Mutations at the interface between a nanobody and a PqqD family protein

The target is a PqqD family protein from Lachnospiraceae, with the sequence: MLNSTGYYKHILKCSEQMEDGRMILFDPDSGKTHVLNATAGKIYRLCTNTAPEGIALSILEEGMDVDKEVILEDVCDTIQNFVELKIIAAI

The starting nanobody, numbered sequentially and not by an antibody scheme, is: EVQLVESGGGLVKPGGSLRLSCAASGRNLGLKAMAWFRQAPGKEREFVSAIDDEGYTLYADSVKGRFTISRDNAKNSLYLQMNSLRAEDTAVYYCAAAKTFIISVERGYYPYWGQGTLVTVSS

Predicted starting complex, target first:
Amino acid sequence: MLNSTGYYKHILKCSEQMEDGRMILFDPDSGKTHVLNATAGKIYRLCTNTAPEGIALSILEEGMDVDKEVILEDVCDTIQNFVELKIIAAI
Amino acid sequence: EVQLVESGGGLVKPGGSLRLSCAASGRNLGLKAMAWFRQAPGKEREFVSAIDDEGYTLYADSVKGRFTISRDNAKNSLYLQMNSLRAEDTAVYYCAAAKTFIISVERGYYPYWGQGTLVTVSS
């Protein structure tokens, strides 16, 4: 369940953005690794200060040929995955 | 609906090779992440390798240099070339997939799973 009125904090301390926009997130204690593509990386960076609808609009402005509602659903699903994977936590 | 069917498992001697396949079925699948996991008897399902829709790959340390993951986006198929097989590679190998933008070592991330294909490495 997404917290649409709040923001998130990054839990994992080790992150690196690659030149192509991908991000690698790493937990050195558990060895857990996640690789986010450019879109997921954008969501990860923006979720600390931007609501999901604003994130979806930002993605649309990059020229995606997809309905806003589809993008918003993908954003919310991605944020939920981040929470379940303990990449982020609600503030 | 996404269905995943693995094939290619079998019995092989140590040092041998096998190529696993996973066919995804459905239209407009949109699978962004595909992965192989394996489960040896008495152990938890563990990550083997993952690949995104643009060809970026991850490997577990235990298989690096021996296994190669690949995919054919046009056929919605995933492959695992397994070389230099060892007894400890004996396991049921599972294909997993997700429609969202992450490849992950975490099995809980993937909503879609195949039934598994058995690989036995025995002298």
């Amino acid at each position: 369940m997404l917290n649409s009125t709040g923001y998130y904090k990054h839990i994992l301390k080790c992150s690196e953005q690659m030149e192509d926009g991908r991000m690698i997130l790493f937990d050195p204690d558990s060895g857990k690794t996640h690789v986010l593509n450019a879109t997921a990386g954008k969501i990860y960076r923006l979720c600390t200060n931007t609501a999901p609808e604003g994130i979806a609009l930002s993605i649309l402005e990059e020229g995606m040929d997809v309905d806003k509602e589809v993008i918003l659903e993908d954003v919310c699903d991605t944020i939920q995955n981040f929470v379940e994977l303990k990449i982020i936590a609600a503030i | 609906e996404v269905q995943l069917v693995e094939s290619g498992g079998g019995l092989v001697k140590p040092g041998g090779s096998l190529r696993l396949s996973c066919a995804a079925s459905g239209r407009n699948l949109g699978l962004k992440a595909m992965a192989w996991f394996r489960q040896a008897p008495g152990k938890e399902r563990e990550f083997v390798s993952a690949i995104d829709d643009e060809g970026y790959t991850l490997y577990a340390d235990s298989v690096k240099g021996r296994f190669t993951i690949s995919r054919d986006n046009a056929k919605n198929s995933l492959y695992l070339q397994m070389n230099s097989l060892r007894a400890e590679d004996t396991a049921v190998y599972y294909c997993a997939a997700a429609k969202t933008f992450i490849i992950s070592v975490e099995r809980g991330y993937y909503p879609y799973w195949g039934q598994g294909t058995l690989v036995t490495v025995s002298s």

None of these binders has been made or assayed, so all structures and effects on binding are predictions.

The first mutant, with the starting design as its baseline, carries Tyr56→Gly in CDR2, where the tyrosine rests against the target's Met18, Arg22 and Val35. The mutation is predicted to weaken binding. No reliable model of the complex emerges, but glycine has no side chain and would presumably leave this patch uncovered.

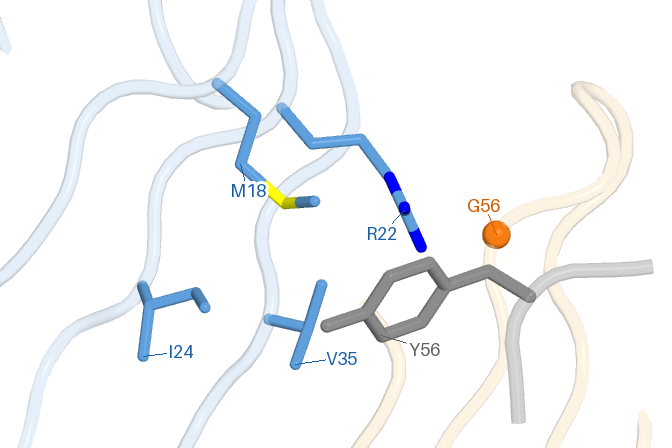
Tyr56→Gly beside target Met18, Arg22, Ile24 and Val35, with the old side chain in gray, the new residue in orange and target residues in blue. Throughout, dashed lines are the polar contacts of just the one model drawn; the discussion ignores those that don't recur across predictions.

Tyr56→Asn puts a small amide in place of the same ring. This too is predicted to be damaging, and the baseline stands. The binding geometry is uncertain, though asparagine is probably too short and polar to cover the target's Met18 and Val35.

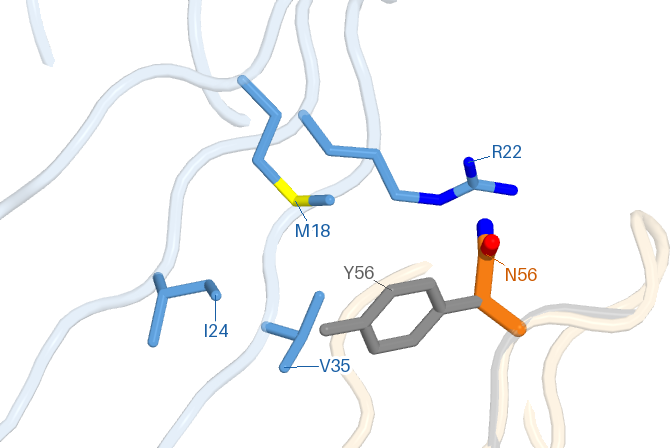
Tyr56→Asn, overlaid on the earlier design's pose, with target Met18, Arg22, Ile24 and Val35.

In CDR3, Ile102→Tyr is paired with Tyr109→Ile. The isoleucine contacts the target's Leu36 and Phe82, while the tyrosine lies against its helical residues Asn81 and Leu85. Weaker binding is predicted for the pair. The new contacts cannot be assigned, and although either change of shape could spoil a largely hydrophobic fit, their effects cannot be separated.

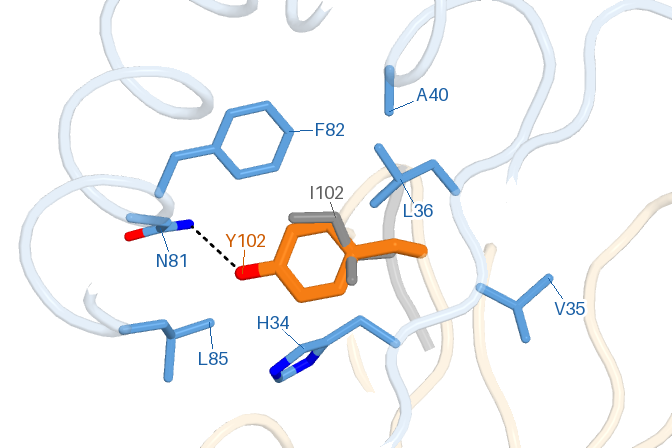
Ile102→Tyr among target residues including His34, Leu36, Phe82 and Leu85.

The next mutant combines Thr100→Ser, at a residue hydrogen-bonded to the target's Asn81, with Ile102→Ser, at the contact with its Leu36 and Phe82. Together they are predicted to weaken binding, and the model gives no dependable placement. Loss of the hydrophobic isoleucine is a plausible cause, but this mutant does not isolate it.

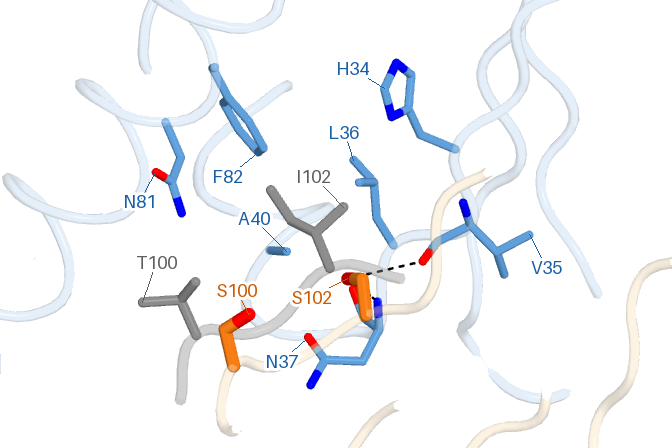
Thr100→Ser and Ile102→Ser near target Leu36, Asn81 and Phe82.

Phe101→Tyr and Ser104→Glu are made together. Phe101 bonds backbone to backbone with the target's Asn37 and leans on that residue, Thr39, Ala40 and Asp74, while Ser104 touches and hydrogen-bonds to the target's His34. The combination is predicted to be damaging. With no trustworthy structure, one can only suggest that a long, charged glutamate fits poorly where a small hydroxyl meets the histidine.

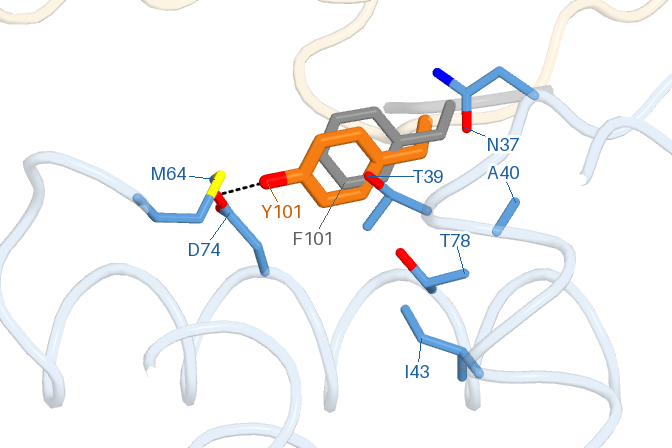
Phe101→Tyr with target residues including Asn37, Thr39, Ala40 and Asp74.

Phe101→Ser removes the ring from that same site and comes with Glu106→Tyr. The glutamate forms a salt bridge with the target's Lys32 and also contacts its His34 and Leu85. Binding is predicted to weaken, and the bound arrangement is unresolved. Tyrosine cannot keep the salt bridge, which may matter, although neither mutation is assessed alone.

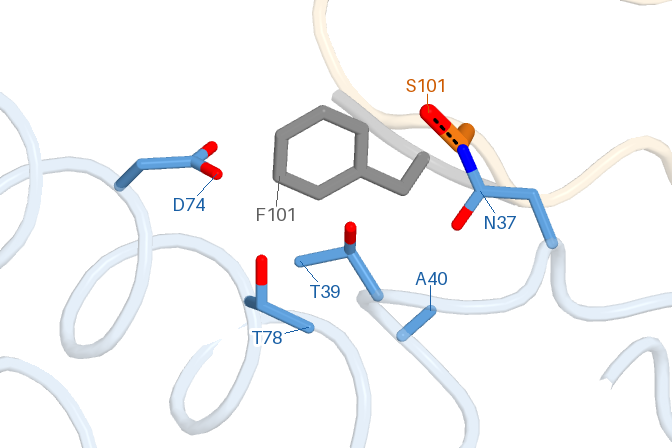
Phe101→Ser with target Asn37, Thr39, Ala40, Asp74 and Thr78.

Asp52→Ser alters a CDR2 residue that, like the neighboring Glu54, forms a salt bridge with the target's Arg22. It is predicted to be damaging, so the starting design remains the baseline. The serine's contacts are uncertain, but the result suggests that Glu54 cannot make up for the missing carboxylate.

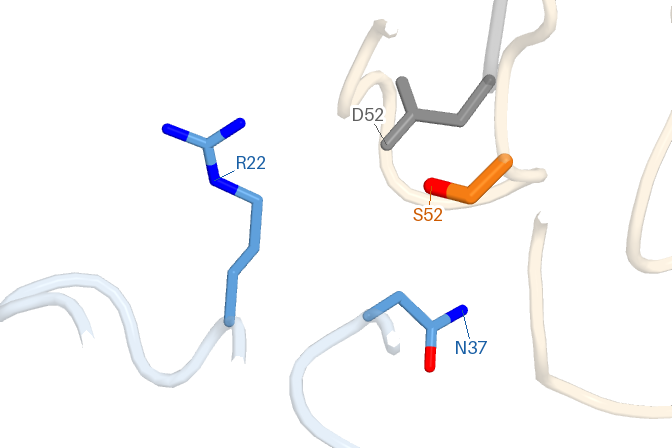
Asp52→Ser beside target Arg22 and Asn37.

Thr100→Ser now appears with Glu106→Asp, trimming both the residue bonded to the target's Asn81 and the acid that reaches its Lys32, His34 and Leu85. This mutant is predicted to strengthen binding, and both mutations enter the baseline. Ser100 keeps the hydrogen bond, and Asp106 keeps the salt bridge and its contacts with Lys32 and Leu85, though not with His34. Smaller side chains may make the same polar interactions more comfortably, but the contacts do not clearly explain the gain or show which mutation provides it.

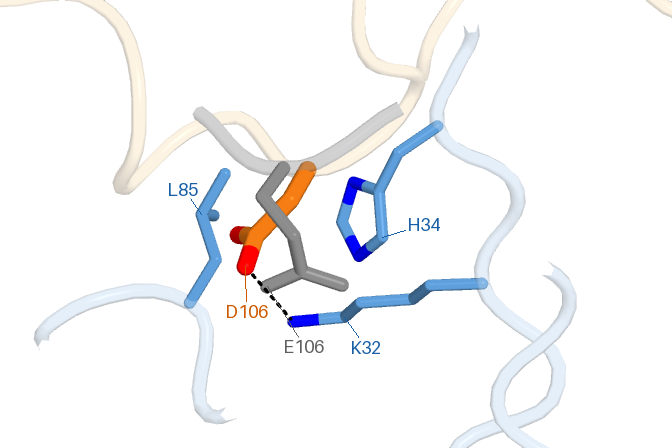
Glu106→Asp with target Lys32, His34 and Leu85.

On this baseline, Asp52→Asn and Tyr56→Val change an acid paired with the target's Arg22 and the ring covering its Met18, Arg22 and Val35. The predicted weakening is large, and both are discarded. The complex cannot be modelled with confidence. Asparagine lacks the charge and valine the reach, so the arginine probably loses electrostatic and packing support at once.

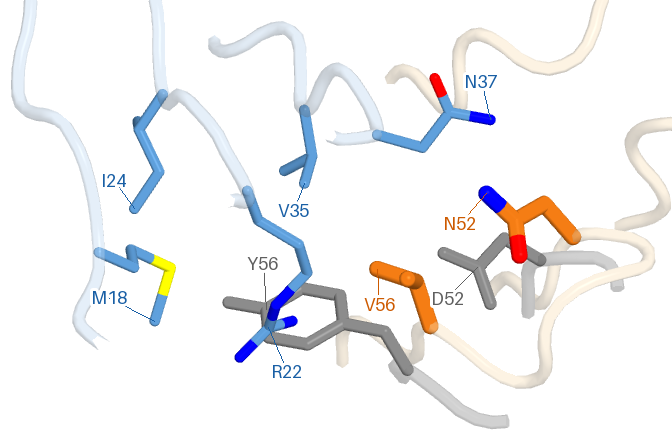
Asp52→Asn and Tyr56→Val near target Met18, Arg22, Val35 and Asn37.

Phe101→Tyr is next made alone, adding a hydroxyl to the ring that meets the target's Asn37, Thr39, Ala40 and Asp74. It is predicted to be tolerated, with essentially no change in binding, and the baseline keeps phenylalanine. Tyrosine preserves the contacts and adds a hydrogen bond to Asp74, which may merely replace bonds to water. This makes Ser104→Glu the likelier source of harm in the earlier double mutant, although the backgrounds differ.

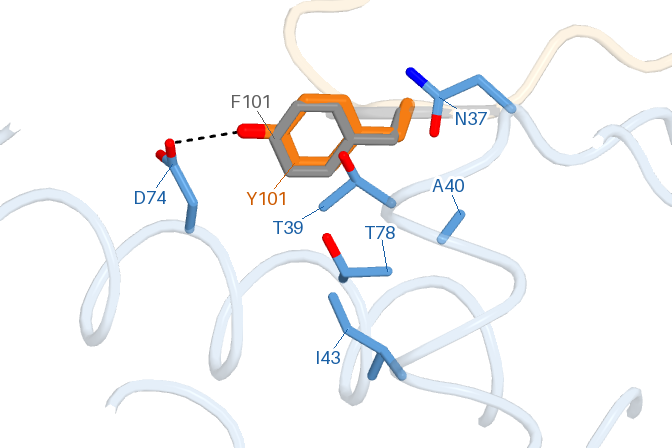
Phe101→Tyr beside target Asn37, Thr39, Ala40 and Asp74.

Val105→Thr exchanges a methyl group for a hydroxyl. The valine sits against the target's Lys32 and Thr33 and shares a main-chain hydrogen bond with the latter. The mutation is predicted to strengthen binding greatly and is carried forward. Threonine retains the main-chain bond and the packing against Thr33, gives up the contact with Lys32, and hydrogen-bonds through its side chain to the backbone of Thr33. Satisfying a polar group on the target's strand without adding bulk is the likely benefit.

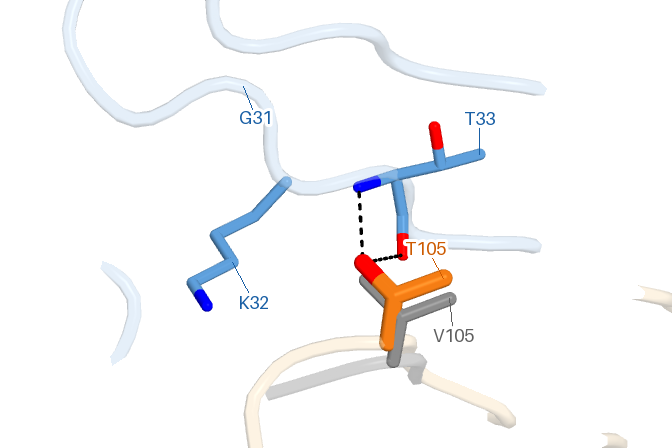
Val105→Thr with target Gly31, Lys32 and Thr33.

Thr105→Ser takes the methyl group from this threonine, which both touches and bonds to the target's Thr33. Predicted binding is about the same, and threonine stays in the baseline. Serine preserves the hydrogen bonds but not the packing, while the binder's Leu58 comes into contact with Thr33. The hydroxyl thus appears to matter more than the methyl.

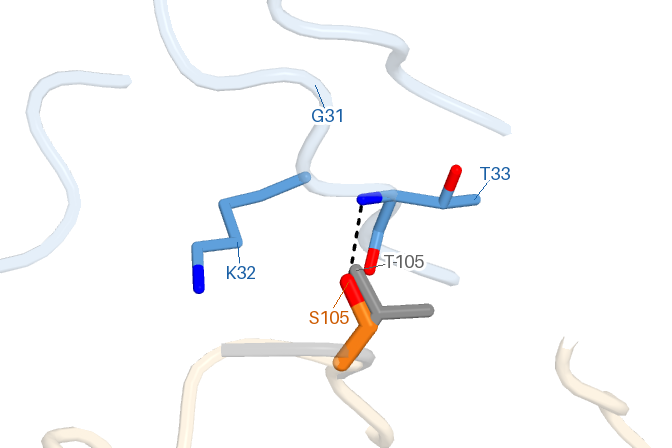
Thr105→Ser with target Gly31, Lys32 and Thr33.

Thr105→Tyr moves the hydroxyl that engages the target's Thr33 to the far end of an aromatic ring. This is predicted to be severely damaging and is not retained. No credible binding mode results. The ring probably crowds the strand and carries the hydroxyl beyond the backbone group that serine and threonine reach.

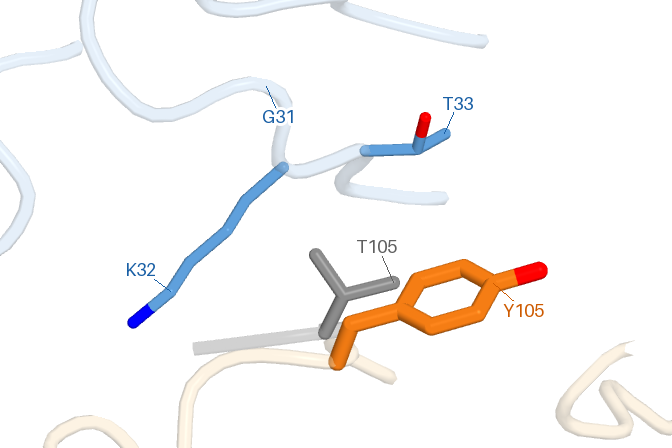
Thr105→Tyr with target Gly31, Lys32 and Thr33.

Ile102→Arg replaces a side chain that, in the current baseline, nestles against the target's Phe82 and Leu85. Much weaker binding is predicted, so isoleucine stays. The arginine cannot be reliably placed, but burying a charge among these hydrophobic residues should be costly. The earlier tyrosine and serine mutants, though each carries another mutation, are consistent with a preference for an aliphatic residue here.

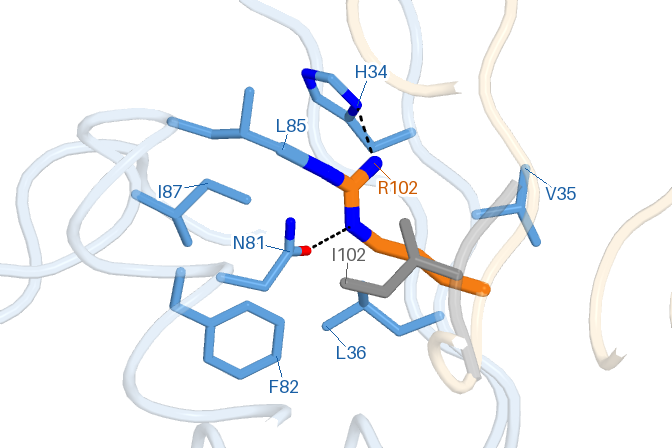
Ile102→Arg among target residues including Leu36, Phe82, Leu85 and Ile87.

Ile103→Phe enlarges a residue that lies against the target's Val35 and pairs with its backbone. The mutation is predicted to weaken binding and is left out. Both interactions survive, so the local contacts do not explain the loss. Elsewhere, the binder's Arg107 comes close to the target's Lys32, and repulsion between these positive charges may contribute.

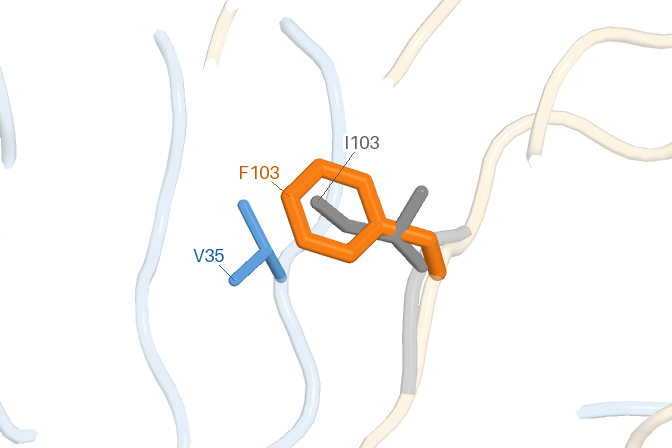
Ile103→Phe beside target Val35.

Tyr56→Gln returns to the CDR2 ring that spans the target's Met18, Arg22 and Val35. It is predicted to be damaging, leaving the baseline unchanged. Glutamine hydrogen-bonds to Arg22, and the binder's Leu58 gains a contact with the target's Thr33, but the packing supplied by tyrosine is gone. Taken with the other substitutions here, this suggests that the site needs a broad surface, for which a polar bond is a poor exchange.

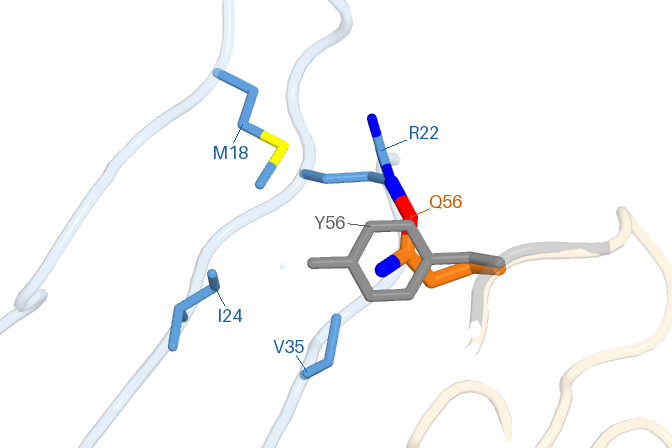
Tyr56→Gln with target Met18, Arg22, Ile24 and Val35.

Phe101→Gly deletes a side chain that now contacts the target's Asn37, Thr39 and Asp74. The mutation is predicted to be advantageous and joins the baseline. Glycine keeps the backbone bond to Asn37, and the binder's own Lys32, in CDR1, forms a salt bridge with the target's Asp74, while Thr105 loses its packing against the target's Thr33 but stays hydrogen-bonded. Removing the ring may give the lysine access to the aspartate. Since the ring seems dispensable, Glu106→Tyr becomes the stronger suspect in the earlier mutant with Phe101→Ser, though serine need not behave like glycine.

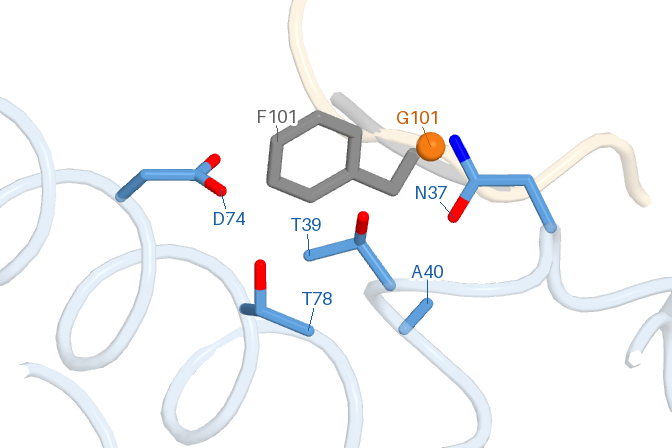
Phe101→Gly with target Asn37, Thr39, Ala40, Asp74 and Thr78.

The best design in the series carries Thr100→Ser, Phe101→Gly, Val105→Thr and Glu106→Asp, and is predicted to bind far more strongly than the starting nanobody. Its sequence is: EVQLVESGGGLVKPGGSLRLSCAASGRNLGLKAMAWFRQAPGKEREFVSAIDDEGYTLYADSVKGRFTISRDNAKNSLYLQMNSLRAEDTAVYYCAAAKSGIISTDRGYYPYWGQGTLVTVSS

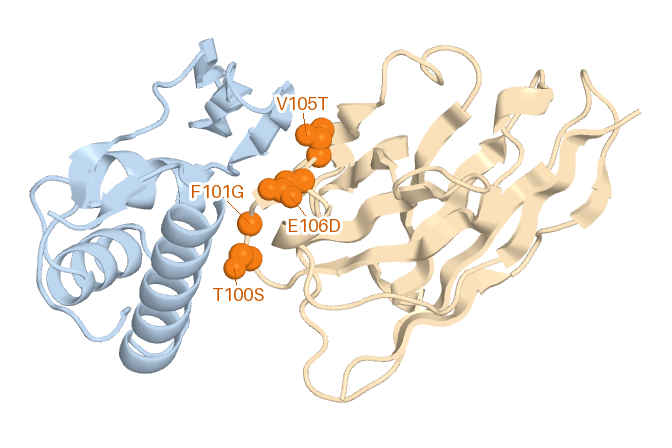
The whole final complex, with the target in pale blue, the binder in pale orange and side chains that differ from the start as orange spheres.

For this target, the predictions favor a CDR3 that runs along a strand and its adjoining loop, with binder positions 101, 103 and 105 bonding backbone to backbone with the target's Asn37, Val35 and Thr33. Position 105 does best with a small hydroxyl residue, threonine or serine, that also reaches the target's backbone. Isoleucine suits position 102, against the target's hydrophobic Leu36, Phe82 and Leu85, and is preferred to phenylalanine at 103. At 101, glycine is favored over phenylalanine or tyrosine, apparently because it lets the binder's Lys32 pair with the target's Asp74.

Around this core, the predictions favor an acid at binder position 52 for the target's Arg22 and a broad aromatic side chain at 56 over its Met18, Arg22 and Val35. Serine at 100 and aspartate at 106, facing the target's Asn81 and Lys32, are supported as a pair. The binder's Glu54, Ser104 and Tyr109 remain in contact in the best design, but none is varied alone. The changes to avoid are neutralizing position 52, shrinking 56, placing a charge at 102 and putting a bulky ring at 103 or 105. A new hydrogen bond is not enough in itself, and the predictions reward one most where a small side chain can make it without adding bulk.